# A minibinder for a helix-turn-helix protein from Desulfomonile tiedjei

The target, a helix-turn-helix protein or possibly one domain of it: MVLMKILRVSKGLNQRQLAKLIDLDPAVICHVERNPEIGRNRFLTRETVRRLESFFGVPIGKLLGPVDHEKLLKLVA

The starting binder, 73 residues long: DEEDEDDRRARRFLERLVEKYARRKAGEFIRRLFERAREEPDEETEREYTRILFRVIQPLVAAMLEKEEEEEQ

Backbone model:
Amino acid sequence: MVLMKILRVSKGLNQRQLAKLIDLDPAVICHVERNPEIGRNRFLTRETVRRLESFFGVPIGKLLGPVDHEKLLKLVA
Amino acid sequence: DEEDEDDRRARRFLERLVEKYARRKAGEFIRRLFERAREEPDEETEREYTRILFRVIQPLVAAMLEKEEEEEQ
């Protein structure tokens, strides 16, 4: 599960709503979340990266990185 | 729109985090709010659900990212 999905869901947004807010095709959001490999994802254009980083305030490498569920659970314990 | 299965799993995980984060008494209130939001969504319930989810998750993610940075050094 990538961090971007966690942050998007926490804001109450589905993929279409996020895409609309940052003026991207919903298919771009869907593909990026499914295939977070930065160098191999043709949907990760420079502009797409810029819009995602601007919206979430997090570098793209972190946004597309894995979220460790156990680490989060330990923080709340 | 139809949420996909992965989104539902993420939502349930975040709800568990918020419930664990809250103290015992507040955790019961939050759990019932999440149940109500799933069963009887109205505008006020949806707004409160989103507010609580975001207010708890954002700082937890920030703390997680800070901790990962420290471990990489």

The site has a hydrophobic core with charged edges. Binder helix 1 lies across target I6, V9, L72, L73 and V76, while binder helix 3 covers target L3, L7, S10 and L75. At the edges, acidic binder residues pair with target K5, R8, K62 and K71.

All structures and binding effects here are inferred by computation, not observed. Each variant is compared with the template, the best design up to that point.

## The charged edges and the middle of helix 1

Say we engineer D6N/A10N into the binder: gain, loss, or no real change in binding? A predicted loss, so the template stays. In helix 1, binder A10 rests against target M1 and K5, and binder D6 grazes K5. Removing a negative charge beside a lysine and putting a polar amide in a packing position could both hurt, but the variant has no reliable pose to check.

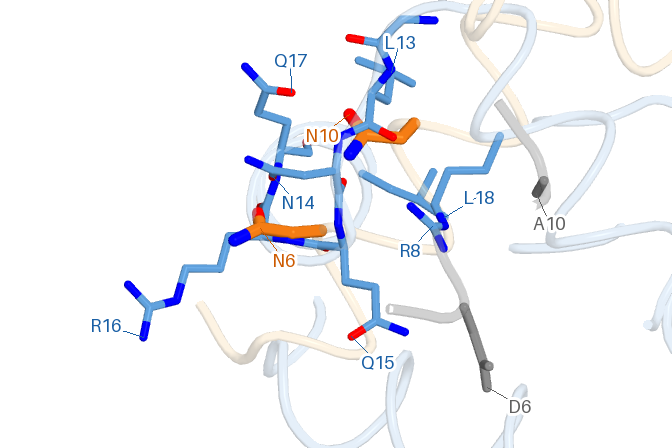
D6N/A10N laid onto the template's pose, with old side chains gray, new ones orange and target residues, including R8, N14 and Q15, blue. Each close-up shows one of several predicted models, with close polar atoms joined by dashes; only those that persist from model to model count as bonds in the text.

If we swap in D6W/L53M/E68K/E71W, does the binder hold onto the target any differently? Yes, it is predicted to lose hold, and we set it aside. In the template's helix 3, L53 touches target S10, E68 forms salt bridges with target K62 and K71, and E71 also pairs with K71. The variant cannot be placed with confidence. Charge reversal beside two lysines is a plausible cause, though any of the four substitutions may contribute.

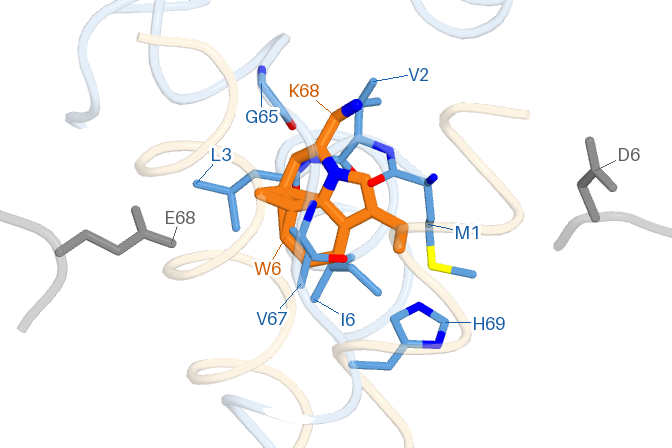
D6W and E68K laid onto the template's pose, with target residues including M1, L3, I6 and H69.

Should L17I/P59Q go into the affinity-maturation round? Yes; it seems to boost predicted binding, and the variant becomes the template. Binder L17, in helix 1, touches target L72, L73 and V76, whereas I17 here touches only L73. Elsewhere, binder D6 takes over from D7 in pairing with target K5. Binder position 59 has no lasting contact before or after, but replacing a proline may steady helix 3. Neither substitution can be credited alone.

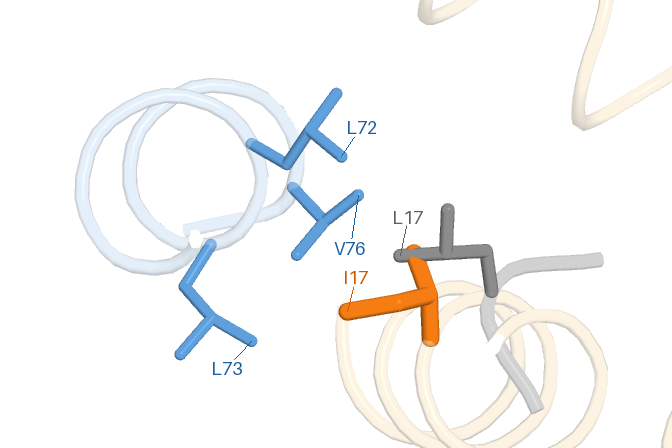
L17I with target L72, L73 and V76.

Would the binder bind better or worse after T50N/A62E? Worse, according to the prediction, so neither is kept. These helix 3 positions make no stable target contact in either form. Binder D6 loses its bridge to target K5 as binder D7 regains one, and the contacts offer no clear explanation. Asparagine's modest tendency to form helices, or the loss of a helix-friendly alanine, may matter.

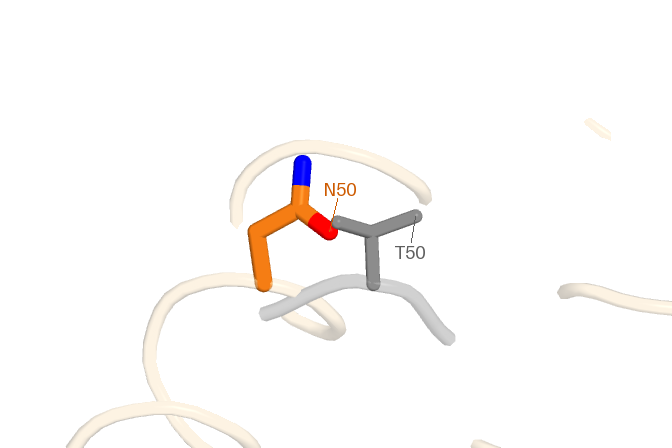
T50N, with no target residue near enough to be drawn.

Suppose we build in A10L/A62E: gain, loss, or no real change? No real change is predicted, and the template stands. Binder L10 keeps alanine's contacts with target M1 and K5 and extends to I6 and V9, a natural match for leucine. Binder E62 stays off the target, and binder D6 loses its bridge to target K5. The extra packing may count for little, or A62E may offset it.

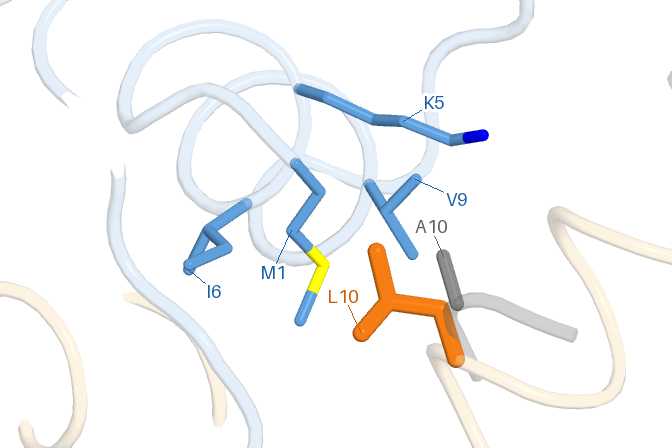
A10L with target M1, K5, I6 and V9.

## The target's C-terminus and the face of helix 3

With K25W/E72Y swapped in, does the binder hold on any differently? Yes, its modelled hold weakens, so we keep the template. Binder K25, in helix 2, hydrogen-bonds to the backbone of target L75 and A77, and binder E72, in helix 3, pairs with target K62. Neither aromatic replacement finds a steady partner, which suggests that these edge positions are better served by charged side chains.

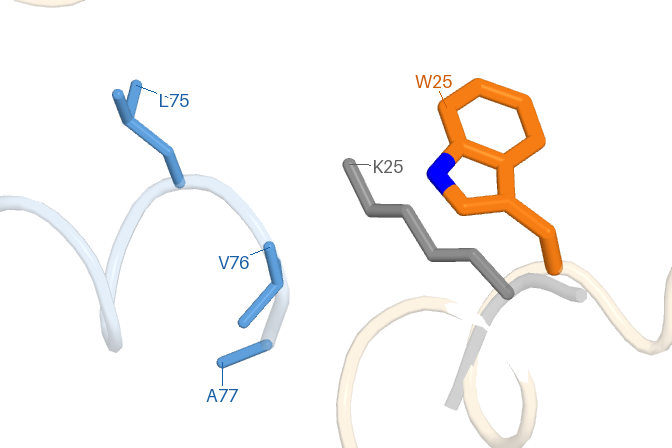
K25W with target L75, V76 and A77.

Does K20R/R24P/L65V/E71R belong in the affinity-maturation round? No; it seems to undermine computed binding. In the template, K20 leans on target L73 and L65 on target L3 and V58, while loop residue R24 only brushes the target and E71 has no steady contact. The variant's pose is uncertain. Valine may fall short of leucine's partners, proline may distort the loop, and R71 adds positive charge near a basic edge.

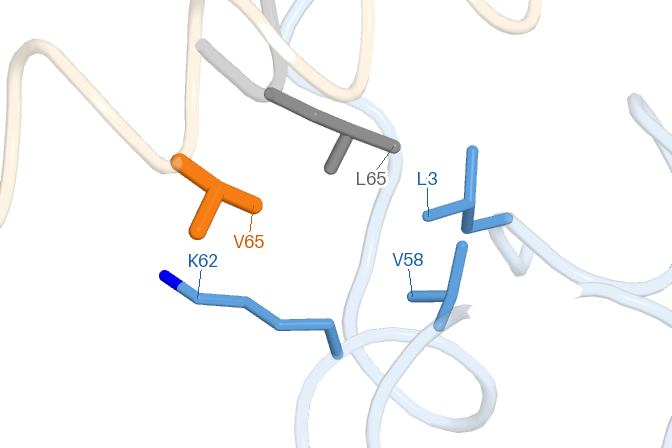
L65V with target L3, V58 and K62.

Would binding be better or worse after E2K/D6S/I57V/V61A? Far worse, by prediction, and the variant is dropped. Binder E2 and D6 form salt bridges with target R34 and K5, respectively. In helix 3, binder I57 covers target S10, and binder V61 meets target L3 and L7. No dependable pose emerges, perhaps because the variant removes two acids and shrinks two core side chains at once.

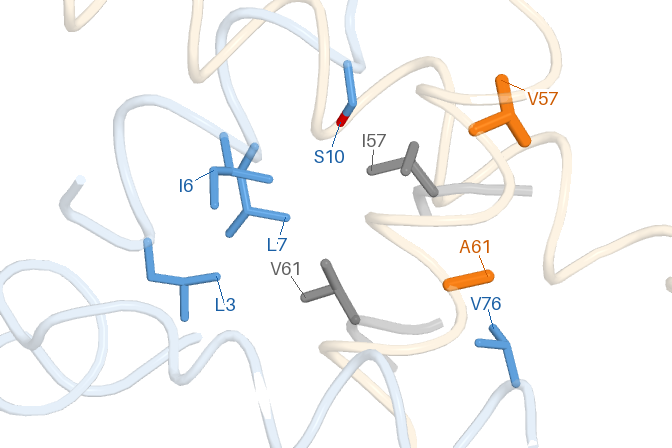
I57V and V61A laid onto the template's pose, with target L3, I6, L7, S10 and V76.

## The hydrophobic core and its borders

Say we introduce E3Q/A10L/Y21S/K67R: gain, loss, or no real change? A large predicted gain, and this becomes the template. Binder L10 again spreads over target M1, K5, I6 and V9, and binder F13 gains target L72 and L73. Binder S21 still touches target V76, as the tyrosine did, while binder Q3 loses a hydrogen bond to the backbone of target Q15 and R67 makes no lasting contact. Better seating of helix 1 is a tempting explanation, but A10L brings no gain alongside A62E, so its companions seem to matter.

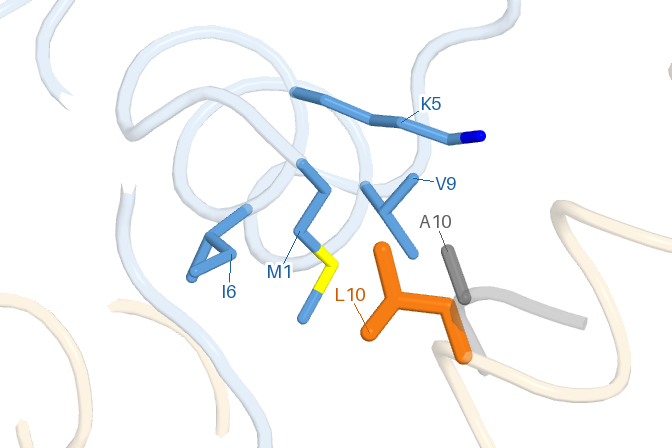
A10L beside target M1, K5, I6 and V9.

If we swap in E2N/K20A, does the binder's hold change? Yes, it is expected to loosen, so the template stays. Binder position 2 has no steady contact either way, and binder A20 touches target V76 just as K20 does. The contacts leave this loss unexplained.

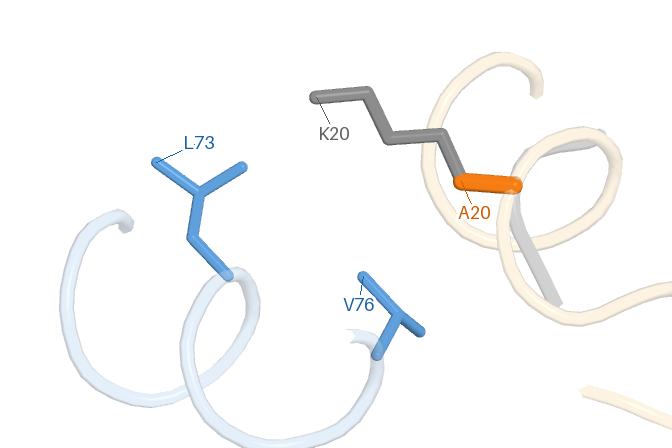
K20A with target L73 and V76.

Should F13L/T50E/E68D/E69D go forward to affinity maturation? No; it seems to undermine predicted binding severely. Binder F13, in helix 1, lies against target H69, L72 and L73; leucine gives up H69 and picks up V76, and neighboring contacts shift. In helix 3, binder D68 keeps the bridge to target K71, and positions 50 and 69 stay marginal or off the target. The missing aromatic ring is a suspect, though not isolated here.

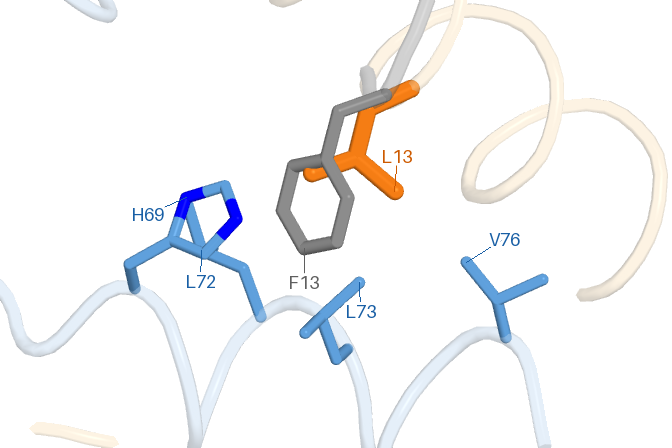
F13L with target H69, L72, L73 and V76.

Would the binder do better or worse with D7L/F54D? Much worse, the prediction says, and neither is kept. Binder D7, in helix 1, pairs with target R8, and binder F54, in helix 3, rests on target S10 and K11. The variant has no trustworthy pose, but leucine cannot form a salt bridge and aspartate offers little surface for packing, so both may be costly.

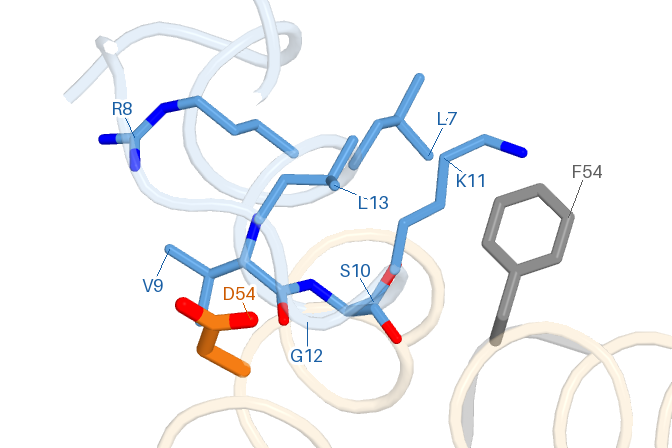
F54D laid onto the template's pose, with target L7 through L13.

Suppose we engineer in L10F/I57M: gain, loss, or no real change? A large predicted loss, leaving the template in place. Binder F10 touches the same target residues as leucine, and binder M57 still covers target S10. However, binder D7 slips off target V9 and binder L14 off target S10. A bulky ring or a more flexible chain may fit less closely even with the same neighbors.

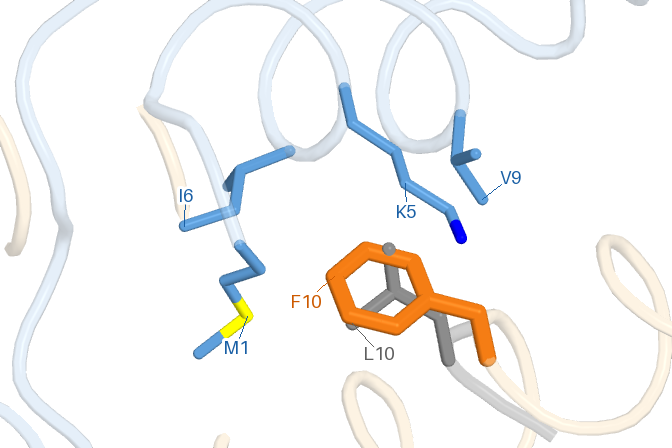
L10F with target M1, K5, I6 and V9.

## The binder's N-terminal loop and helix 1

If we swap in Q3L/E35R, does the binder hold on any differently? Yes, it is predicted to hold on better, and it becomes the template. Binder Q3 only grazes target Q15, whereas the leucine settles against target N14. Nearby, binder D1 gains a salt bridge to target R16, and the backbone of binder E2 hydrogen-bonds to target N14. Binder position 35, in helix 2, stays off the target, so anchoring of the loop is the likelier explanation, though an indirect effect of E35R remains possible.

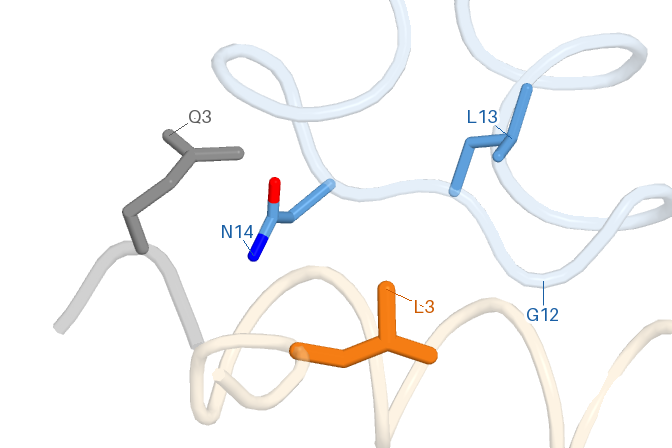
Q3L, with the old binder laid onto the new pose, beside target G12, L13 and N14.

Should E2N/F13L enter the affinity-maturation round? No; computed binding falls sharply. Binder N2 retains the backbone hydrogen bond to target N14, though binder D1 loses its bridge to target R16. Leucine at binder position 13 again loses target H69, and binder I17 again moves from target L73 to L75. The repetition suggests that the phenylalanine helps position helix 1.

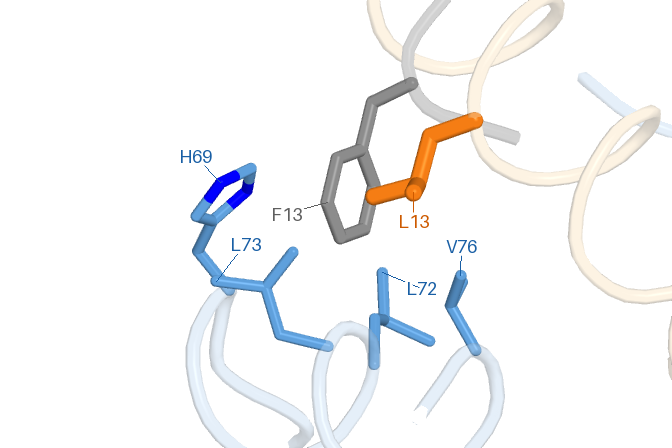
F13L beside target H69, L72, L73 and V76.

Would the binder bind better or worse after E2N/R47E? Neither; predicted binding is similar, and the template stays. Binder position 47, in helix 3, has no steady contact either way. Binder N2 keeps the bond to target N14, which needs only its backbone, and the bridge from binder D1 to target R16 disappears without evident cost. This points to F13L as the main cause of the previous variant's loss.

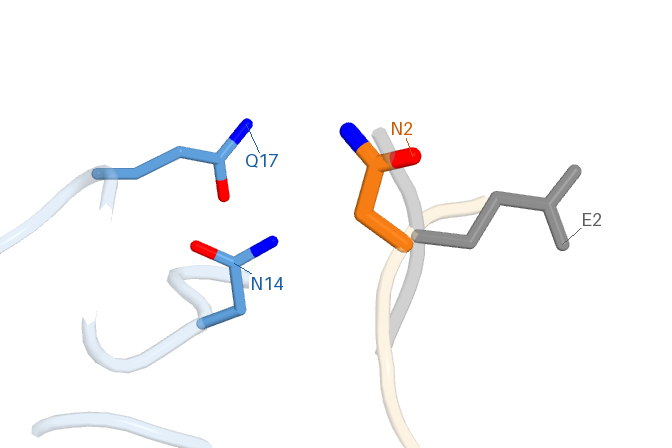
E2N with target N14 and Q17.

## The whole interface

The best design carries E3L/A10L/L17I/Y21S/E35R/P59Q/K67R. It has a confidently modelled interface and is predicted to bind far better than the start.

Its sequence: DELDEDDRRLRRFLERIVEKSARRKAGEFIRRLFRRAREEPDEETEREYTRILFRVIQQLVAAMLEREEEEEQ

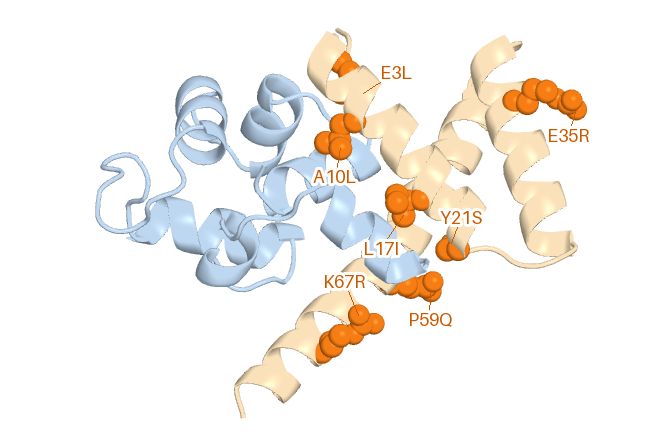
The final complex, with the target pale blue, the binder pale orange and side chains that differ from the start as orange spheres.

The predictions favor a closely fitted hydrophobic face on binder helix 1: leucine at 10 over target I6 and V9, isoleucine at 17 by target L73 and, best supported, phenylalanine at 13 against target H69, L72 and L73. On helix 3 they favor keeping binder F54 and I57 over target S10, and V61 and L65 against target L3. Leucine at binder position 3 appears to extend the interface to target N14.

Around this core they favor acids facing the target's basic residues: binder D6 and D7 for target K5 and R8, and binder E68 and E72 for target K62, with E68 also reaching K71.

Variants that strip away those acids, shrink or charge the core side chains of helix 3, replace the ring at 13, or combine phenylalanine at 10 with methionine at 57 are all predicted to bind worse. Since every variant carries several substitutions, these are patterns to avoid rather than proven effects of single residues.